The target was a pyridoxamine 5'-phosphate oxidase family protein from Nocardioides, and the binder was a 94-residue minibinder.

Target sequence: MPTLTSMSSSECWQQLGERGVGRIGFDRGRGPRIHPVDYAVHDRRIYVRTSRDSELADFVAMFGDGALVSFEVDQVTDVTDGRWSVLIAARIDTPPTDGEEAALEQPTPTPSGHRGFLVRLSPVEVTGRRLVEVPRGVTSRSTGGSS

Starting binder, the first template: MKVIKKIKFKVKTKDGKDDAFIAARELDGKLKFGIKIGNKNFIIEIDDYKKVVKNGKIKIEDLKEDFKDILEEIVTEEGKEEIVKVLNEILKEL

The predicted pose of the binder on its target:
């Protein structure tokens, strides 16, 4: 039976890779809003592009001087690399320069279809969990089905 | 993206006083306010804001009903007046 184990910070960043699809969570006063986003990673910061008129753009424009948001990436249906999830608490802002934007491969546009607003997430806490098979073998000194 | 104006103040909540701010953002003719009360962030929009700016003040009844319901839960009547006052201070600067 698979067991849920913690991932190190290094493992979390390895699973996020350079690009992917994740989810950003933020609260505009009526409970959490969760939006799927394409992301890029640079220097252990996460970058997302959204339209200028999105809920996320409004949030970061007004509260992006230190507001905490949640960012989540997972793989729950693919068995190639196992099942895992990464949750990041981050502070949200806009990056300060076009040079930083030009250095990144830009994410695919959001469902709103407009480009124009880059958002940066600076992690405060990185946590991850992985489902692993409990080892039963000649090479393992497993203890009670947990790794 | 540039915020037009931000004003920090204290607001009377059901639990005492909290730090707050109100910021305004205009995009494509729409004016939105970001309102932070303690750790809670709210975004509201005022329809036809150019008419409101031209004709005077926002009143509590000009706010959307769902936001008014939220304010009833977290701030006192004095807190509501403080928020409306700051909204109007920002409008005056536009």
């Amino acid at each position: 039976m698979p067991t849920l184990t913690s991932m190190s910070s290094s493992e979390c960043w390895q699973q996020l890779g350079e690009r992917g699809v994740g989810r950003i969570g933020f609260d505009r006063g009526r409970g959490p809003r969760i939006h799927p986003v394409d992301y890029a990673v640079h220097d252990r910061r996460i970058y997302v592009r959204t339209s200028r008129d999105s809920e996320l753009a409004d949030f970061v424009a007004m509260f992006g001087d230190g507001a905490l948001v949640s960012f989540e990436v997972d793989q729950v249906t693919d068995v190639t690399d196992g099942r895992w999830s990464v949750l990041i608490a981050a502070r949200i802002d806009t990056p300060p320069t076009d040079g930083e934007e030009a250095a990144l491969e830009q994410p695919t546009p959001t469902p709103s279809g407009h480009r124009g607003f880059l958002v940066r997430l600076s992690p405060v806490e990185v946590t991850g969990r992985r489902l692993v098979e409990v080892p039963r073998g000649v090479t393992s000194r497993s203890t009670g089905g947990s790794s | 993206m540039k915020v037009i104006k931000k004003i920090k103040f204290k607001v009377k909540t059901k639990d005492g006083k909290d730090d707050a701010f109100i910021a305004a953002r205009e995009l494509d003719g729409k004016l939105k306010f970001g309102i932070k009360i303690g750790n809670k962030n709210f975004i509201i929009e005022i329809d036809d804001y150019k008419k409101v700016v031209k004709n005077g003040k926002i009143k509590i009844e000009d706010l959307k009903e769902d936001f008014k319901d939220i304010l009833e839960e977290i701030v006192t009547e004095e807190g509501k007046e403080e928020i409306v006052k700051v909204l109007n201070e920002i409008l005056k600067e536009l």

Every structure and every binding outcome below was computed from models, not measured, and should be read as a prediction.

## Candidate 1: F42Y

The replacement put tyrosine at binder Phe42, in strand 4, where the aromatic ring packed against the target's Gly29. Tyrosine keeps the ring and adds a hydroxyl.

Predicted interface for F42Y against the target: likely equal to that of the template, which stayed unchanged. Tyr42 still packed against the target's Gly29, and binder Ala23 picked up a contact with the target's Met62. The likely reason for the tie is that the ring did the work at this position and the hydroxyl found no partner.

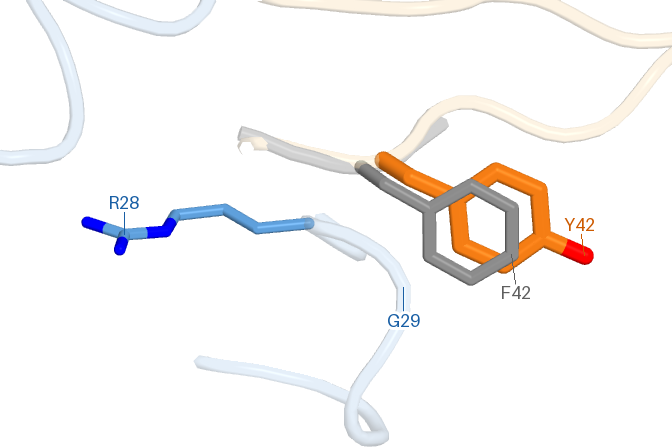
Close-up of F42Y, with the old side chain in gray, the new one in orange and the target's Arg28 and Gly29 in blue. Here and below, any dashes link polar atoms that lie close in one sampled model; the text counts only contacts that most of the models share.

## Candidate 2: A23S/N41Y/F42Y

Three strand replacements were combined. Binder Ala23 only grazed the target's Met62. Binder Asn41 shared a backbone-to-backbone hydrogen bond with the target's Gly29 and packed on its Phe63. Binder Phe42 lay against Gly29.

The complex formed by the target and the binder bearing A23S/N41Y/F42Y was predicted to be tighter than with the template, so all three were carried forward. Ser23 now made a side-chain hydrogen bond to the backbone of the target's Met62. Tyr41 kept the backbone bond and packed on the target's Phe59, Phe63 and Ala67. A larger aromatic surface at 41 probably helped, though Ser23 may share the credit; F42Y alone had made no difference in the earlier template.

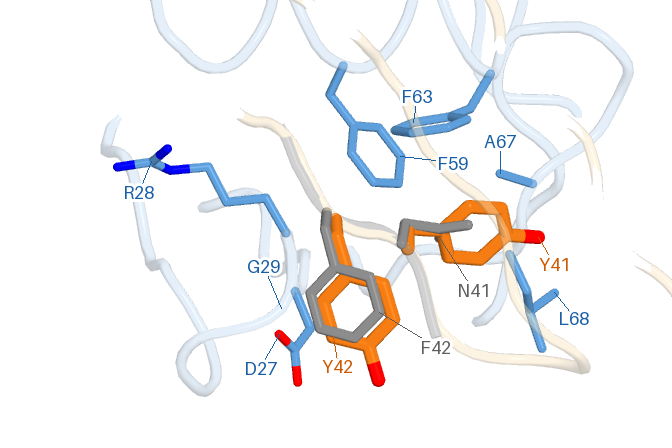
Close-up of N41Y and F42Y beside the target's Gly29, Phe59, Phe63 and Ala67.

## Candidate 3: V3T/L27V/I35F

Binder Val3, in a loop, brushed the target's Ala61. Binder Leu27, in strand 2, packed on the target's Arg52 and Asp53. Binder Ile35, in strand 3, lightly touched the target's Phe63.

The short version for V3T/L27V/I35F: likely worse binding, and the template stood. Thr3 gained a side-chain hydrogen bond to the backbone of the target's Ala61, but Val27 merely skimmed Arg52, and Phe35 added nothing. Binder Ile43 also lost its backbone hydrogen bonds with the target's Arg28 and Arg30. The shorter valine may have covered too little of the target, but the three replacements were not separated.

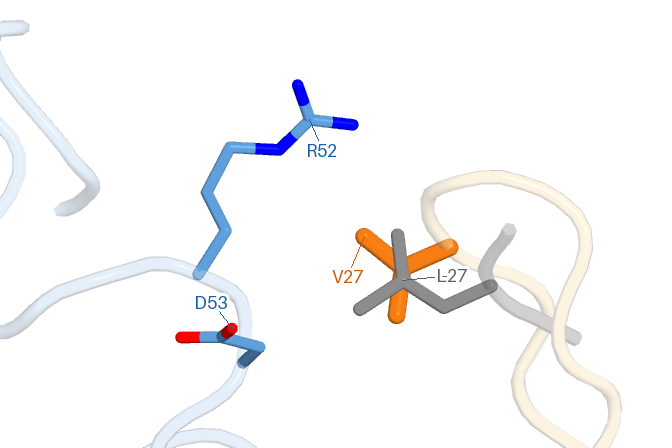
Close-up of L27V beside the target's Arg52 and Asp53.

## Candidate 4: K59Y

Binder Lys59 sat in a loop and had no lasting contact with the target. The replacement exchanged a charged, flexible side chain for a large aromatic one.

Assessed K59Y; the binder was predicted to perform like the template, which was kept. Tyr59 found no lasting contact either. Binder Ile43 lost its packing on the target's Phe59 and a backbone hydrogen bond to Arg30, without an evident penalty. Position 59 was probably too remote for its chemistry to matter.

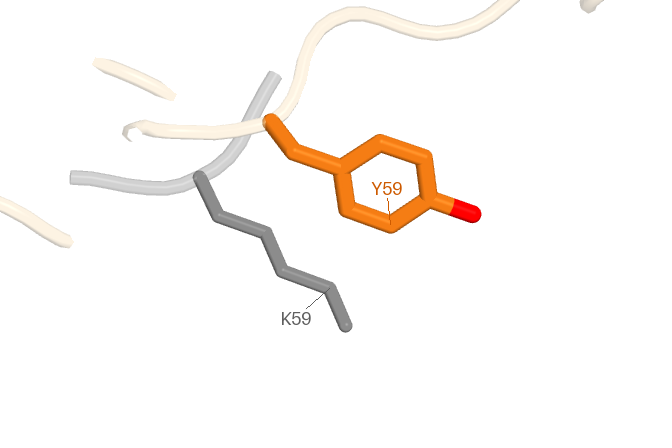
Close-up of K59Y, with no target residue close enough to be drawn.

## Candidate 5: A24L/R25M/F33M

Binder Ala24 (strand 2) and Phe33 (strand 3) each lightly touched the target's Met62. Between them in importance of contact stood binder Arg25, also in strand 2: it hydrogen-bonded to the backbone of the target's Arg52, formed a salt bridge with Asp58, and packed on Ala57, Asp58, Ala61 and Met62.

It was A24L/R25M/F33M that was being evaluated, and the resulting binder was predicted to be looser on the target than the template, which remained in place. Met25 still packed on the target's Ala61 and Met62 but had lost both polar links. Leu24 made no lasting contact, and the hydrogen bond from binder Ser23 disappeared. An uncharged methionine cannot replace arginine's attraction to Asp58, which probably contributed.

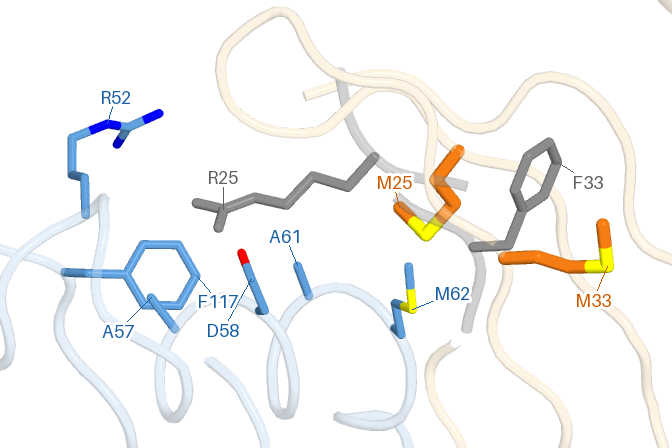
Close-up of R25M and F33M beside the target's Arg52, Ala57, Asp58, Ala61 and Met62.

## Candidate 6: F67D

Binder Phe67, in helix 2, just touched the target's Arg30. The replacement removed a bulky aromatic ring and introduced a negative charge.

Predicted interface for F67D against the target: likely better than that of the template, so Asp67 was carried forward. The contacts did not fully explain this. Asp67 had no lasting contact of its own, and neighboring binder Asp66 lost its salt bridge with the target's Arg30, although binder Ile70 now packed on that arginine. A negative charge near a positive one may have been favorable even without a settled contact.

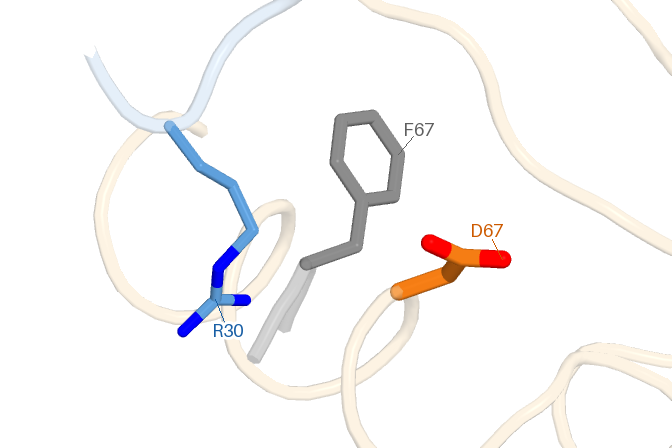
Close-up of F67D beside the target's Arg30.

## Candidate 7: F33P/I43F/I70Q

Binder Phe33 grazed the target's Met62. Binder Ile43, in strand 4, shared a backbone-to-backbone hydrogen bond with the target's Arg28 and packed on Arg28, Asp58, Phe59, Met62 and Phe63. Binder Ile70, in helix 2, packed on Arg30.

The complex formed by the target and the binder bearing F33P/I43F/I70Q was predicted to be much looser than with the template, which was retained. The model gave no dependable placement, so the new contacts could not be read. Proline in a strand is a plausible source of trouble, since it disrupts backbone hydrogen bonding, but the other two replacements could have contributed.

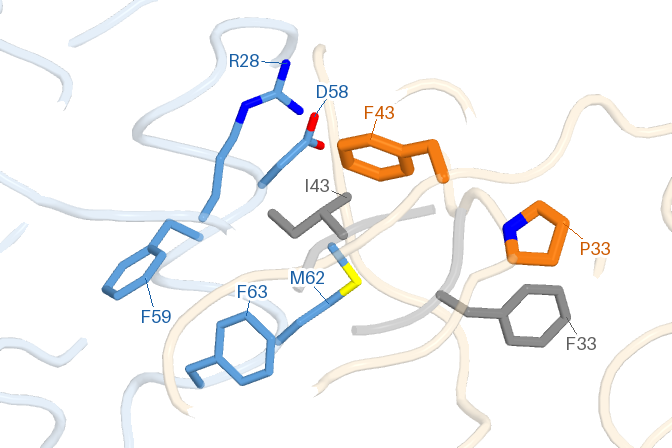
Close-up of I43F and F33P, laid onto the earlier design's pose, beside the target's Arg28, Asp58, Phe59, Met62 and Phe63.

## Candidate 8: L27Y/G34E/Y41H

Binder Leu27 packed on the target's Arg52 and Asp53. Binder Gly34, in strand 3, skimmed Met62 and Phe63. Binder Tyr41 held its backbone bond with Gly29 and packed on Phe59, Phe63 and Ala67.

The short version for L27Y/G34E/Y41H: likely much worse binding, with the template unchanged. Again the binder could not be placed reliably, leaving no contacts to interpret. One possible cause was Glu34, which would bring bulk and charge to a spot facing nonpolar target side chains.

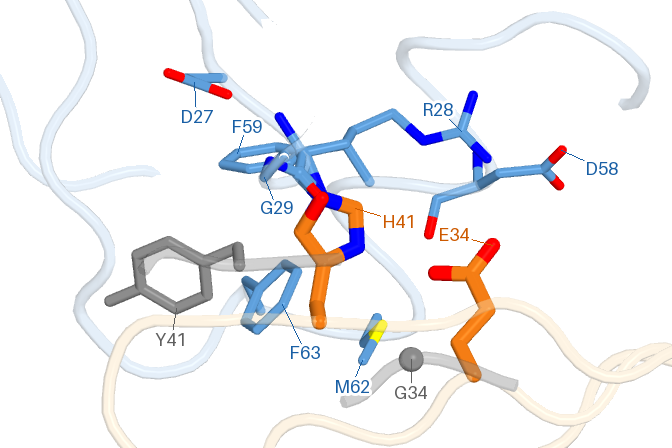
Close-up of Y41H and G34E beside the target's Gly29, Met62 and Phe63.

## Candidate 9: L63I

Binder Leu63 lay in a loop with no lasting contact to the target. Isoleucine is equally nonpolar and nearly the same size.

Assessed L63I; the binder was predicted to perform like the template, which stayed as it was. Ile63 also made no lasting contact. A mild exchange away from the target probably gave the interface nothing to respond to.

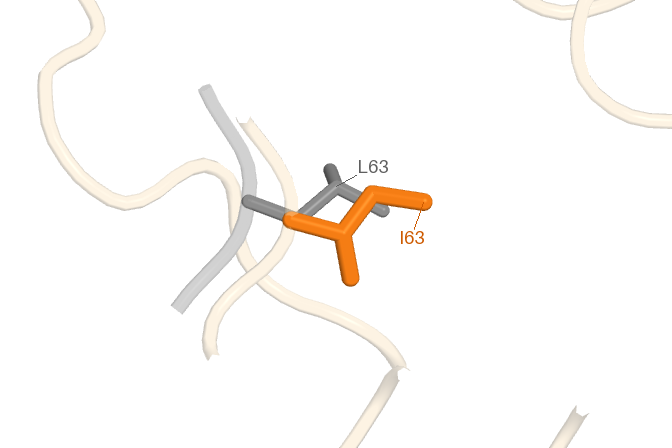
Close-up of L63I, with no target residue near enough to be drawn.

## Candidate 10: R25P/I35L/Y41G

Binder Arg25 held the target's Arg52 backbone and Asp58 through polar links and packed on Ala57, Ala61 and Met62. Binder Ile35 grazed Phe63. Binder Tyr41 packed on Phe59, Phe63 and Ala67 beside its backbone bond with Gly29.

It was R25P/I35L/Y41G that was being evaluated, and the resulting binder was predicted to be far looser on the target than the template, which was kept. Pro25 touched only Met62. Gly41 kept the backbone bond but lost all the side-chain packing, and binder Leu27 lost its contacts too. Losing arginine's charge and tyrosine's ring together probably did the damage, in unknown shares.

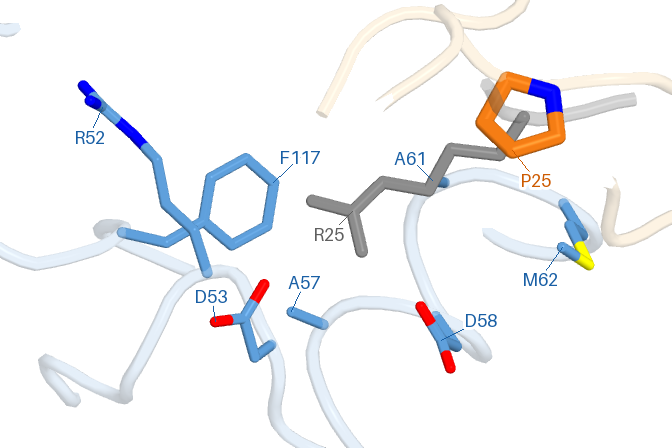
Close-up of R25P beside the target's Arg52, Asp58, Ala61 and Met62.

## Candidate 11: L27Q/Y41N/I70V

Binder Leu27 packed on the target's Arg52 and Asp53, Tyr41 on Phe59, Phe63 and Ala67, and Ile70 on Arg30. The replacement at 41 restored the starting residue.

Predicted interface for L27Q/Y41N/I70V against the target: likely much worse than that of the template, which stood. Gln27 made hydrogen bonds to Asp53 and the backbone of Arg52. Asn41 kept the bond with Gly29 but lost Ala67, while Val70 still packed on Arg30. The new polar contacts evidently did not compensate, perhaps because nonpolar and aromatic surface had been given up.

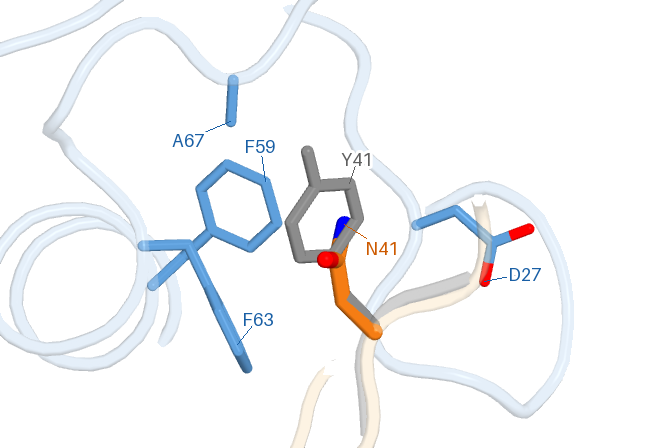
Close-up of Y41N beside the target's Phe59, Phe63 and Ala67.

## Candidate 12: F21Q/E26L/D47K

Binder Phe21, in strand 2, packed on the target's Phe63. Binder Glu26, in the same strand, and Asp47, in a loop, had no lasting contact with the target.

The complex formed by the target and the binder bearing F21Q/E26L/D47K was predicted to be tighter than with the template, and all three replacements were carried forward. Gln21 gave up Phe63 and only brushed Asp65; Leu26 and Lys47 touched nothing lasting. Binder Asp66 regained its salt bridge with the target's Arg30. The contacts at the replaced positions do not explain the gain, and no single replacement can be credited.

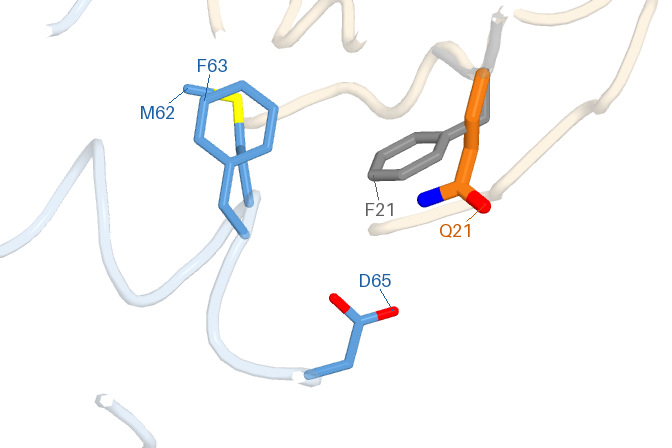
Close-up of F21Q beside the target's Met62, Phe63 and Asp65.

## Candidate 13: G34A/Y41S/Y42F

Binder Gly34 skimmed the target's Met62 and Phe63. Binder Tyr41 packed on Phe59, Phe63 and Ala67 and shared the backbone bond with Gly29, against which binder Tyr42 also packed.

The short version for G34A/Y41S/Y42F: likely much worse binding, so the template remained. Ala34 packed on Met62 and Phe63, but Ser41 reached only Phe63 and lost the backbone bond. Phe42 slipped from Gly29 to slight contacts with Arg28 and Phe63, and the salt bridge from binder Asp66 was gone. Small, polar serine probably could not supply tyrosine's packing.

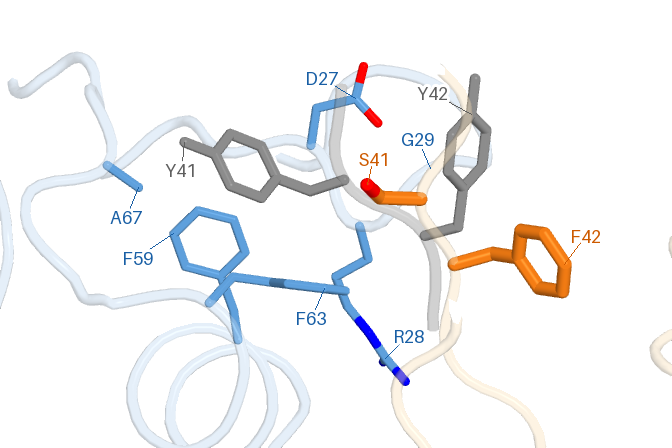
Close-up of Y41S and Y42F beside the target's Gly29, Phe59, Phe63 and Ala67.

## Candidate 14: D28N/G34V/Y42D

Binder Asp28, in a loop, had no lasting target contact. Binder Gly34 lightly touched the target's Met62 and Phe63, and binder Tyr42 packed on Gly29.

Assessed D28N/G34V/Y42D; the binder was predicted to fall far short of the template, which was retained. No trustworthy placement emerged, so individual contacts could not be compared. Replacing an aromatic ring with a charged aspartate at 42 may have contributed, as may the added bulk at 34.

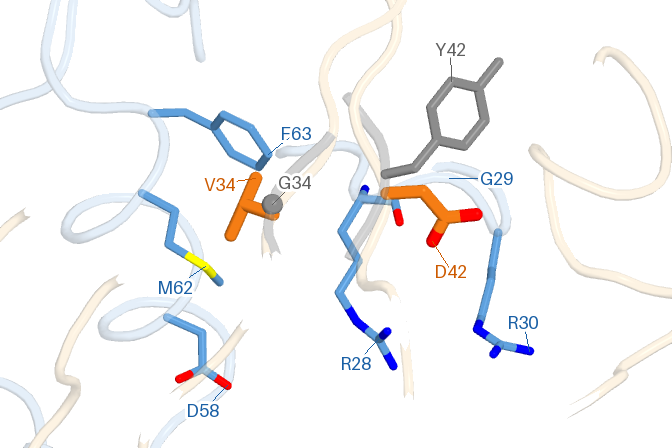
Close-up of Y42D and G34V, laid onto the earlier design's pose, beside the target's Gly29, Met62 and Phe63.

## Candidate 15: K6R/D28I/Y42H

Binder Lys6, in a loop, brushed the target's Met62 and Asp65. Binder Asp28 had no lasting contact, and binder Tyr42 packed on Gly29.

It was K6R/D28I/Y42H that was being evaluated, and the resulting binder was predicted to be looser on the target than the template, which stayed. Arg6 gained side-chain hydrogen bonds to the backbone of Ala61 and Met62, yet His42 only grazed Gly29, and binder Leu27 lost its packing on Arg52. The smaller, more polar histidine ring may have suited this spot less well than tyrosine.

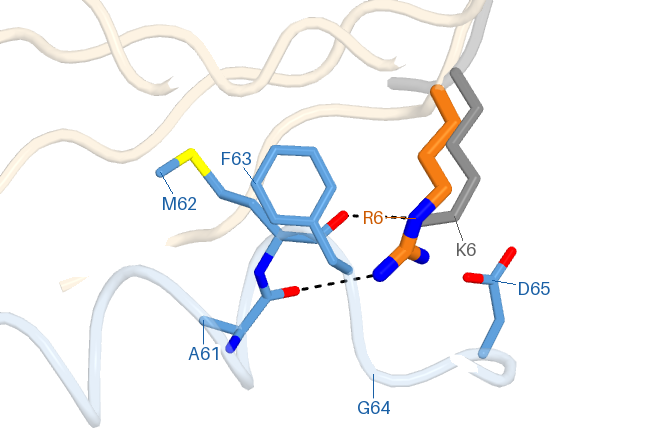
Close-up of K6R beside the target's Ala61, Met62 and Asp65.

## Candidate 16: Y42F/D66P/D67V

Binder Tyr42 packed on the target's Gly29. In helix 2, binder Asp66 and Asp67 each formed a salt bridge with the target's Arg30.

Predicted interface for Y42F/D66P/D67V against the target: likely much worse than that of the template, which was unchanged. Phe42 still packed on Gly29. Pro66 and Val67 packed on Arg30, but both salt bridges were lost, as was the hydrogen bond from binder Ser23. Removing two negative charges facing an arginine was probably costly.

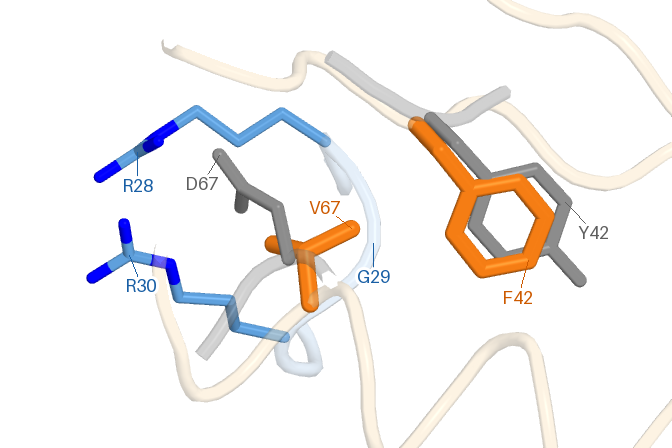
Close-up of Y42F and D67V beside the target's Gly29 and Arg30.

## Candidate 17: I43L

Binder Ile43 shared its backbone bond with the target's Arg28 and packed on Arg28, Asp58, Met62 and Phe63. Leucine has the same size and polarity but a different branching pattern.

The complex formed by the target and the binder bearing I43L was predicted to be looser than with the template, which was kept. Leu43 retained every listed contact and added Phe59. Elsewhere, binder Ser23 lost its hydrogen bond and Arg25 its packing on Asp58. The contacts at 43 do not explain the decline; the changed side-chain shape may have disturbed its neighbors.

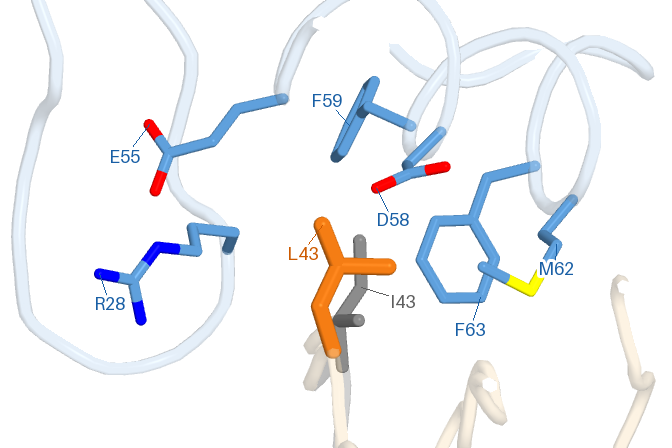
Close-up of I43L beside the target's Arg28, Asp58, Phe59, Met62 and Phe63.

## Candidate 18: R25K/F33E/D66L

Binder Arg25 bonded to the backbone of the target's Arg52, formed a salt bridge with Asp58, and packed on Ala57, Asp58, Ala61 and Met62. Binder Phe33 grazed Met62, and binder Asp66 formed a salt bridge with Arg30.

The short version for R25K/F33E/D66L: likely much worse binding, and the template stood. Lys25 kept both polar links but lost Ala57 and Ala61. Glu33 only skimmed Met62, and Leu66 packed on Arg30 without the salt bridge. Losing the negative charge at 66 probably hurt, though the other two replacements may have added to it.

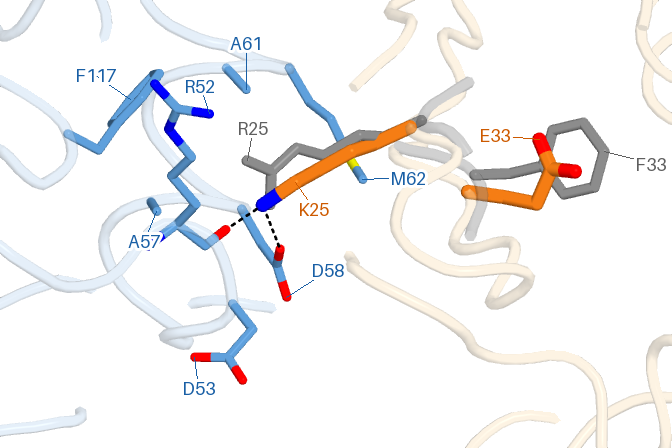
Close-up of R25K and F33E beside the target's Arg52, Asp58, Ala61 and Met62.

## Final design

The last template, carrying A23S/N41Y/F42Y, F67D and F21Q/E26L/D47K, was the best overall and was predicted to bind far better than the starting design.

Final binder sequence: MKVIKKIKFKVKTKDGKDDAQISARLLDGKLKFGIKIGNKYYIIEIKDYKKVVKNGKIKIEDLKEDDKDILEEIVTEEGKEEIVKVLNEILKEL

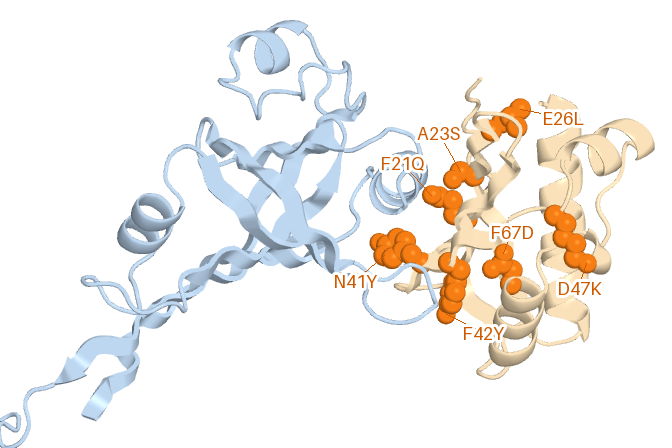
The whole final complex, with the target in pale blue, the binder in pale orange and the side chains that differ from the start as orange spheres.

## What this target wants from a binder

The predictions favored a binder whose strands cover the target's Ala57 to Ala67 region and its Gly29 loop, while a helix faces Arg30.

At binder position 41, they favored a large aromatic: tyrosine arrived with a gain, and histidine, glycine, asparagine and serine all appeared in much weaker combinations. At 42, phenylalanine and tyrosine were equivalent in the one direct test; histidine and aspartate came with losses. At 43, isoleucine was preferred, and even leucine alone was worse.

Position 25 favored arginine, which combines charge with broad packing. Methionine, proline and lysine all accompanied losses, though never alone. Leucine at 27 likewise outlasted valine, tyrosine and glutamine, again only in combinations. Serine at 23 offered a useful hydrogen bond to the target's Met62 backbone, but its own value was not isolated.

Facing the target's Arg30, negative charge was favored. Aspartate at 67 helped by itself, and combinations that removed acids at 66 or at both positions fared much worse. Isoleucine at 70 packed on the same arginine, but its replacements were never tested alone.

The predictions advise caution with proline in the strands, with charge at 33, and with any side chain at 34, though each was seen only alongside other changes. Positions 59 and 63, away from the target, offered little to gain from the replacements tried.